Mutating a minibinder against a Myroides acyl-ACP thioesterase

The target, an acyl-ACP thioesterase from Myroides (possibly one domain of it): MPISPNFTSIFTQSFDVDYFDCDINAQLKTVDLCKMIQMASSNHAVLGGISFWDLQEANQSWVVYKFRVEIDKMPKWQDRIEVSTWIETLDGIRSVRNFEVHCNGELVASASSMWVIMNTVRRRPEMMAIPHDHFTKHGDKKSIKGEFTTFQKKPETTHLITDKVKYSDLDMVNHVTNIKYLEWVINALKASETAPNDISVVDMHFNKELRFNQEYSIEQCVANNNHFVIKSNEGDLNFQCVIE

The starting design, a 75-residue minibinder: FDLSWLDDEKMKYLDRFNAAVREFEEGKISLEEVIERLRELKDEVEDTFDDEEFKDFFRDLVSDQIRKILKKLEQ

A model of the two together, with the target as the first chain:
């Protein structure tokens, strides 16, 4: 798609926190905050001509690798938030994108996401084939205060739940929507009655995609009870996260 | 997609690959320099990792990039 005349290298999108976005305490659900953040990311990419669809013309795809969100104060029902986003780095194979979330002029959350460019035929990383020089790379403009979590490759775990990928988990390109993995973990955690009342950090690492009807387990790490994994019935470690 | 074979250490080599290519495209290093850096990176990957999939991938990545650079100069 062509670059929009409204494109800016730092993009801001407003969202209303509506009835369906909130939990039983009238606070924005963590999953819906993540969704709004990713919507701003997607819309900025569209405006700048580097969307998922633009890459598909070159047999390429954005694949999320890591996504970290730090929450200082969760917005509540009827709040209006502004999500600001920019590219920190885009080195041709990999990109880091940062986010700030403001409510009533106050910074309430910060996020960072890391993406890899994959060839859809060879299914391997490769150099981004479409122009991106018009995106100023804001290498000095950090947003999160912490760092992406380093996860154990083979953690000892206890089982929480077994389920399978449903039709409603799929996005418009037939992939499990990135935020669904977190949603499944939060649901499993809330079912245990040991869930924290407030979430201040979610940190996500995406190893391997699940497919429609594929069976998976959600498991809690023994060494770190705020660390969780999703494994497939084939033995893959598909997703890891921290919920603090 | 499957990124499970790409850990953070392997990702650092992809970053170094990208940096070398970018410096060449910006005119900061010569043709001989970028080819030398890419070959050194390939050798370093082969010496550092036991992962045959990553080594095969990185070897092809370097070979394809050198071929692309040389083809562009023939135009």

The site combined target strands, carrying Val63, Tyr65, Arg94, Val116 and Met118, with target loops, including Asp91 to Ile93, Arg123 to Met127 and Asn207 to Glu209. The binder met it with an N-terminal loop and its first and third helices. All structures and changes in binding described here were computed from predicted interfaces, and none was measured. Each trial mutated the parent, meaning the best binder up to that point.

Trial 1. D2G and L3Y changed the N-terminal loop. Asp2 had formed a salt bridge with target Lys208, while Leu3 lay against target Val63, Tyr65, Val116 and Met118 and made a backbone hydrogen bond with target Asn207. The bottom line was poorer predicted binding, so the parent stayed. The binder shifted, Tyr3 moved to target Arg123 and Lys208, and binder Phe1 lost several contacts. Tyrosine may have been too large for the leucine's hydrophobic niche, although glycine also removed the salt bridge and could have loosened the loop.

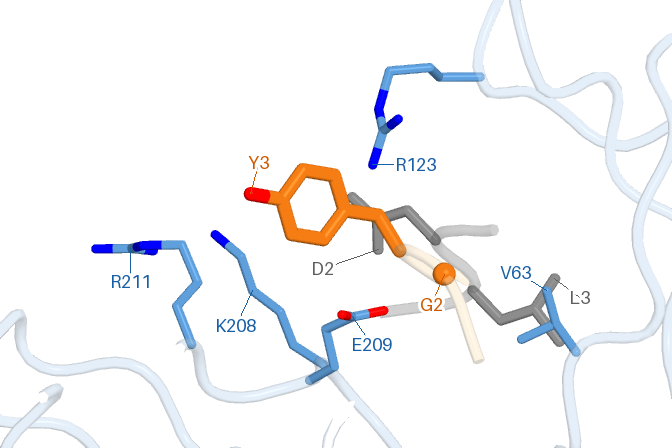
D2G and L3Y near target Val63, Arg123, Lys208 and Glu209, with the old binder laid onto the new pose, old side chains gray, new ones orange and target residues blue. In every panel, a dashed line is a polar contact in that particular model; the text goes by what most predictions agree on, which may be fewer bonds.

Trial 2. F57Y and D64E were both in helix 3, where Phe57 had rested on target Arg124 and Pro125 and Asp64 had paired with target Arg122. With these mutations, predicted binding improved, and the variant became the parent. Tyr57 kept the packing and added a hydrogen bond to the backbone of target Pro125, whereas Glu64 made no lasting contact. The added hydroxyl was the likelier source of the gain, though it was not tested alone.

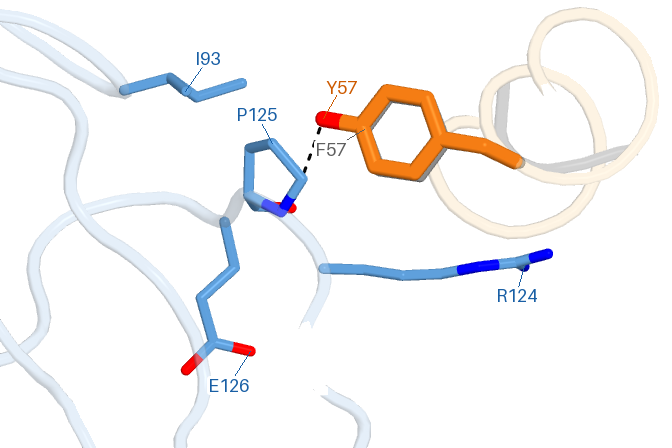
F57Y beside target Ile93, Arg124, Pro125 and Glu126.

Trial 3. N18V replaced a helix 1 residue touching target Gly92 and Ile93, and Y57D replaced the tyrosine bonded to target Pro125. In the model, the variant looked like neither a better nor a worse binder than the parent, which was retained. Val18 packed against target Asp91, Ile93 and Met127. Asp57 left target Pro125 and formed a salt bridge with target Arg124, while binder Asp56 lost its own. Gains and losses may have cancelled.

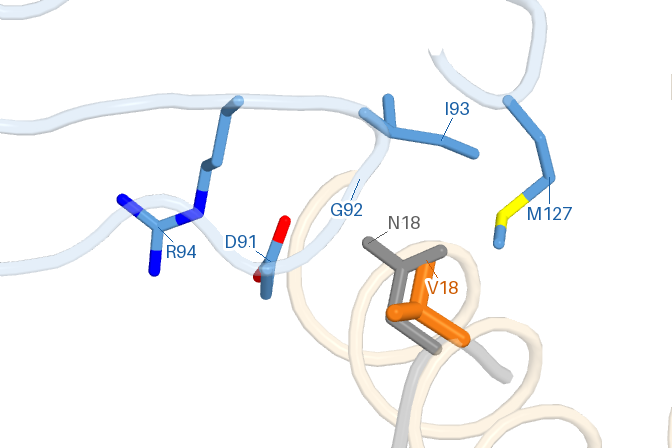
N18V among target Asp91, Gly92, Ile93 and Met127.

Trial 4. D2Q neutralized the loop aspartate paired with target Lys208, and Y57F removed the hydroxyl that reached target Pro125. Set against the parent, the variant was predicted to be a far weaker binder and was dropped. Both new residues still packed, but the salt bridge and hydrogen bond were gone, as was a bond from the backbone of binder Leu6 to target Tyr65. Losing several polar links together probably hurt, though that hardly explained so large a fall.

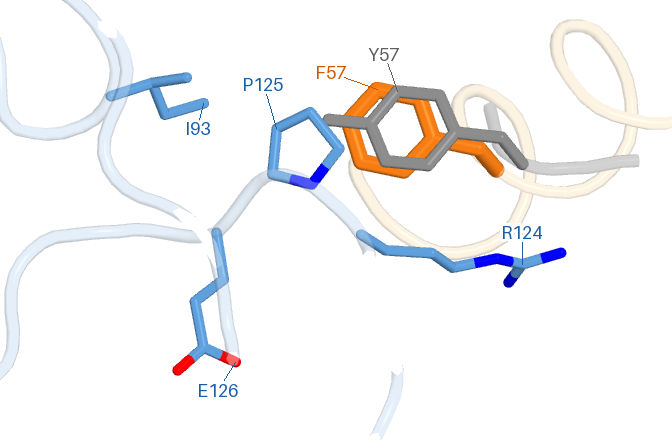
Y57F beside target Arg124, Pro125 and Glu126.

Trial 5. W5Y, M11R, D15W and Y57F came together. Trp5 in the loop and Tyr57 had touched target Pro125; in helix 1, Met11 had packed against target Tyr65 and Arg94, and Asp15 had paired with that arginine. According to the prediction, these mutations made the binder far worse at holding the target, and they were discarded. No reliable pose emerged, so there were no new contacts to interpret. Placing a positive charge near target Arg94 while removing its acidic partner was one plausible cause.

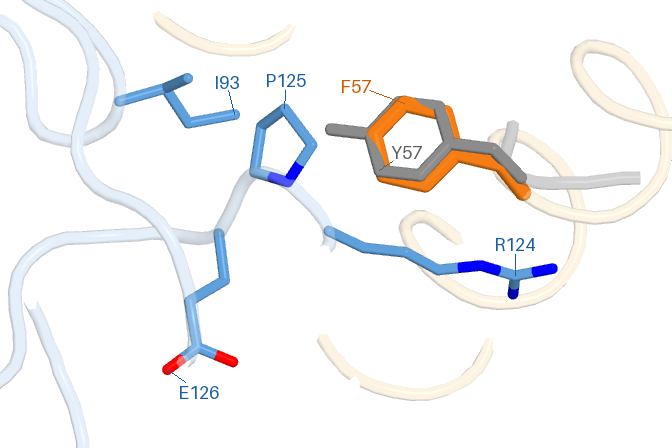
Y57F with target Ile93, Arg124, Pro125 and Glu126.

Trial 6. L6F, M11Q, R22Y and D56Q spanned the loop and both contacting helices. The Leu6 backbone had bonded to target Tyr65, Met11 had touched target Tyr65 and Arg94, and Arg22 and Asp56 had formed salt bridges with target Asp91 and Arg124, respectively. The result was far poorer predicted binding, leaving the parent in place. Phe6 lay against target Arg94 and Pro125, and Gln11 hydrogen-bonded to that arginine, but both left target Tyr65. Tyr22 and Gln56 found no steady partners. Losing hold of the target tyrosine along with both salt bridges may have outweighed the new contacts.

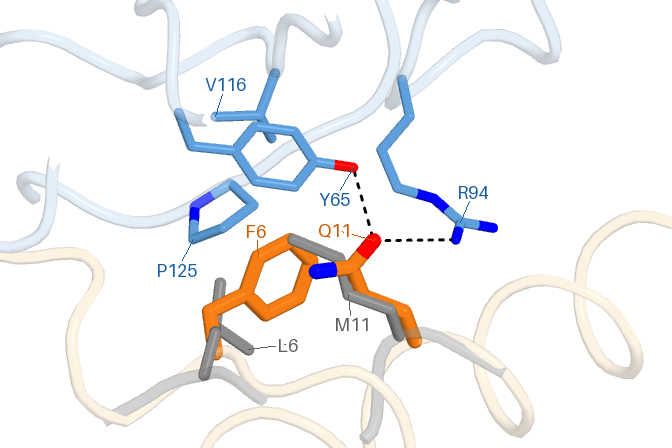
L6F and M11Q near target Tyr65, Arg94, Val116 and Pro125.

Trial 7. W5F and D7S altered loop residues touching target Pro125 and Lys153, respectively. R22F removed the partner of target Asp91, and E53R reversed a helix 3 charge that only grazed target Arg124. With all four, predicted binding held roughly steady, and the parent was kept. Phe5 still covered the proline, Ser7 lost the salt bridge to the lysine, and Phe22 and Arg53 made no stable contacts. Binder Asp2 also lost its salt bridge, while binder Glu64 gained one with target Arg122. Individual salt bridges thus seemed negotiable, perhaps because water competes for exposed charges.

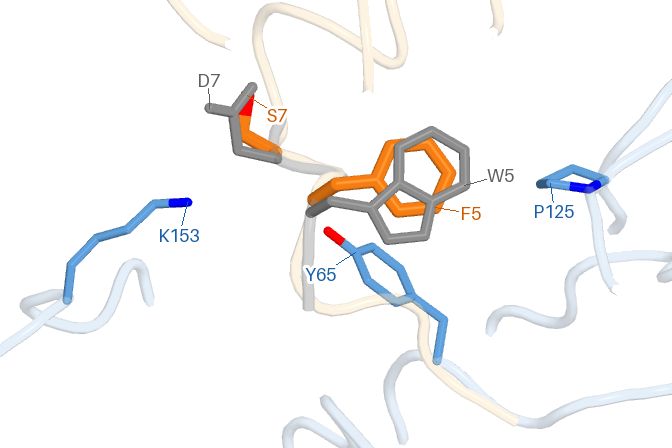
W5F and D7S near target Tyr65, Pro125 and Lys153.

Trial 8. L6H and D7E changed the loop where it met target Tyr65 and Lys153, while E53D and Y57F changed helix 3 beside target Arg124 and Pro125. The variant looked like a far worse binder than the parent in the prediction and was set aside. The model could not place it with confidence, leaving the cause open. Every trial containing Y57F had now fared badly, but each carried other mutations, and the starting design had docked with Phe57.

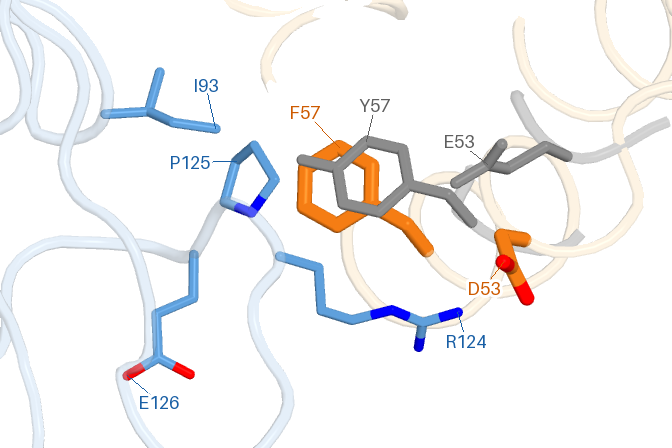
E53D and Y57F with target Arg124, Pro125 and Glu126.

Trial 9. M11W and L14I were neighbors on helix 1. Met11 had contacted target Tyr65 and Arg94, and Leu14 had contacted target Ile93. Compared with the parent, the variant was a stronger predicted binder and took its place. Trp11 hydrogen-bonded to target Tyr65 and extended its packing to target Ile93 and Val116, while Ile14 kept the leucine's contact. The broad indole ring, with its hydrogen-bond donor, probably suited this partly hydrophobic patch, though a contribution from Ile14 could not be excluded.

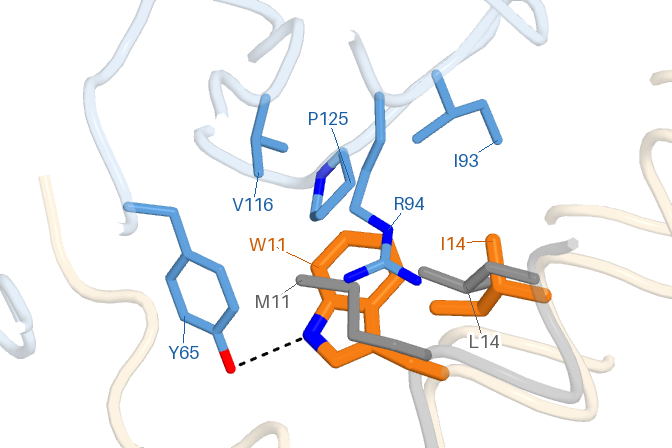
M11W and L14I against target Tyr65, Ile93, Arg94, Val116 and Pro125.

Trial 10. D7N neutralized the loop partner of target Lys153. D15E lengthened a helix 1 acid that paired with target Arg94 but sat near the like charge of target Asp91. According to the prediction, the binder became no better or worse at holding the target, so neither mutation was kept. Asn7 only brushed the lysine, while Glu15 preserved its salt bridge and avoided the close like charge. The effects were presumably small or offsetting.

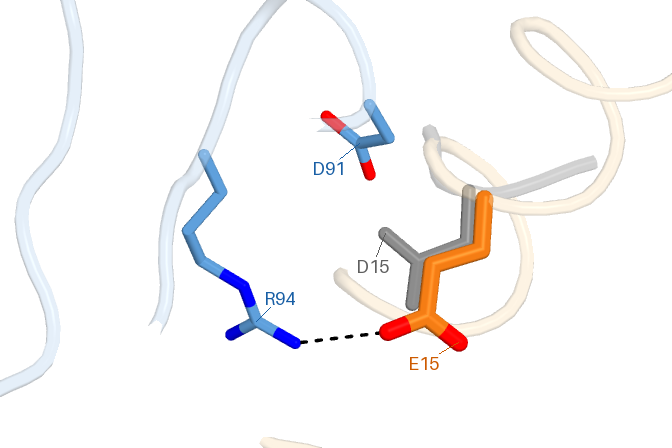
D15E near target Asp91 and Arg94.

Trial 11. N18S, R22I, K42R and E53L covered all three helices. In this parent, Asn18 had hydrogen-bonded to target Asp91 and touched target Ile93. Arg22 and Glu53 had only skimmed target Asp91 and Arg124, respectively, and Lys42 had no steady contact. The bottom line was improved predicted binding, and all four passed into the new parent. Ser18 and Ile22 packed against target Asp91, and binder Phe17 gained contact with target Ile93; Arg42 and Leu53 added no firm contacts. Shorter side chains may have let helix 1 settle against the target loop, but the contacts did not clearly account for the gain.

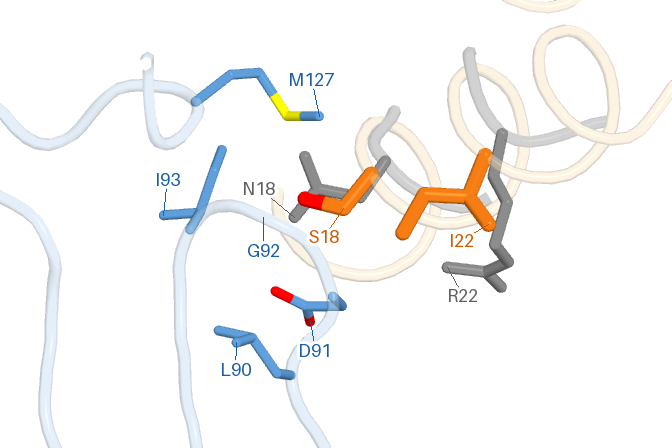
N18S and R22I beside target Leu90, Asp91, Gly92, Ile93 and Met127.

Trial 12. L6I changed a loop residue now resting on target Pro125, and Q65M changed a helix 3 residue at the fringe of target Met127. With this pair, modelled binding stayed about level, and the parent remained. Ile6 kept the proline contact and Met65 packed against the target methionine, an edge contact that apparently added little.

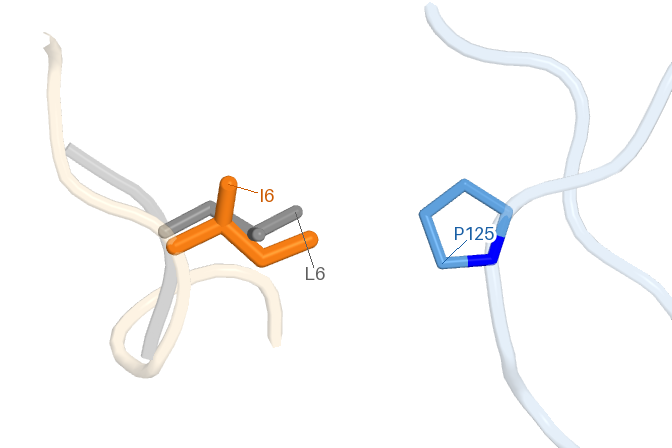
L6I beside target Pro125.

Trial 13. E26K in helix 1 and K72E in helix 3 reversed two charges with no steady target partners. The variant looked, by computation, about as good a binder as the parent and was not adopted. Neither new residue engaged the target, which likely explained the indifference.

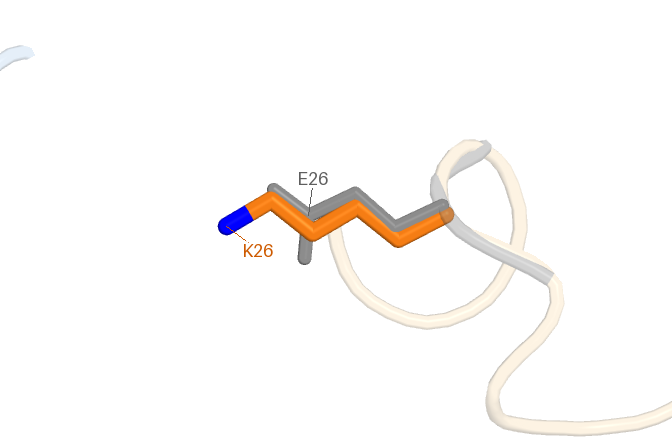
E26K, with no target residue close enough to draw.

Trial 14. K71E and E74A lay near the end of helix 3, where neither original residue had held the target. Set against the parent, the variant was predicted to be an equivalent binder, so the parent stood. The replacements made no steady contacts either, suggesting that this end lay outside the interface.

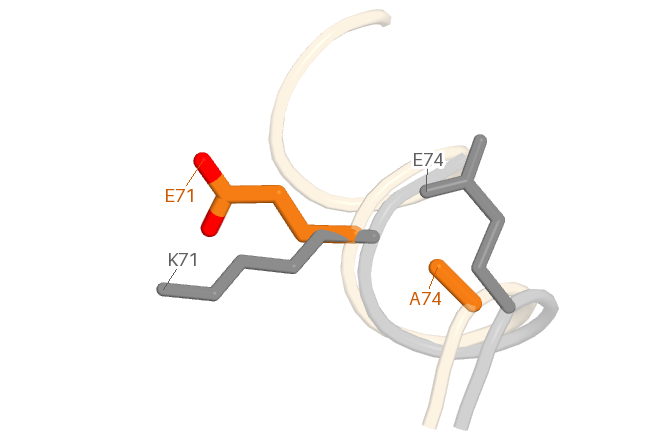
K71E and E74A, with no target residue near enough to show.

Trial 15. D7N removed the charge paired with target Lys153, and K28R changed a loop residue without a target partner. According to the prediction, the binder held the target about as well as before, and the parent was kept. Neither new residue made a lasting contact, again suggesting that the salt bridge at position 7 was dispensable.

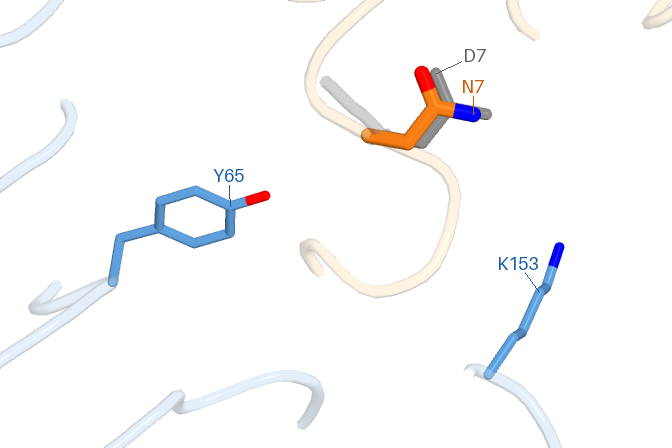
D7N near target Tyr65 and Lys153.

The best design came from trial 11 and carried M11W, L14I, N18S, R22I, K42R, E53L, F57Y and D64E. It was predicted to bind far better than the starting design, with a confidently modelled interface.

Its sequence: FDLSWLDDEKWKYIDRFSAAVIEFEEGKISLEEVIERLRELRDEVEDTFDDELFKDYFRDLVSEQIRKILKKLEQ

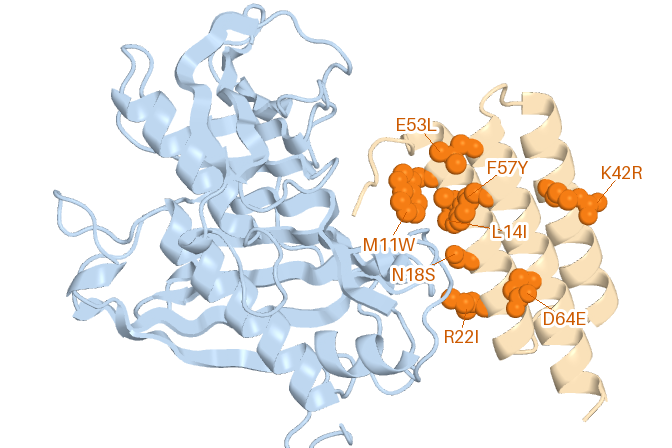
The final complex, with the target pale blue, the binder pale orange and side chains that differ from the start as orange spheres.

For this target, the predictions favored an N-terminal loop with Phe1 and Leu3 against the hydrophobic strand surface around target Met118, secured by backbone hydrogen bonds to target Asn207 and Glu209. On helix 1, they favored tryptophan at 11 reaching target Tyr65, hydrophobic residues at 14 and 17 against target Ile93, an acid at 15 facing target Arg94, and compact, uncharged residues at 18 and 22. On helix 3, they favored tyrosine at 57 bonding to the backbone of target Pro125, with acids at 56 and 60 facing target Arg124. The charge at binder position 7 and the charges off the interface appeared to matter little. Mutations always came in groups, so blame remains tentative, but the predictions argued against glycine at 2 with a bulky ring at 3, arginine or glutamine at 11, and a return to phenylalanine at 57.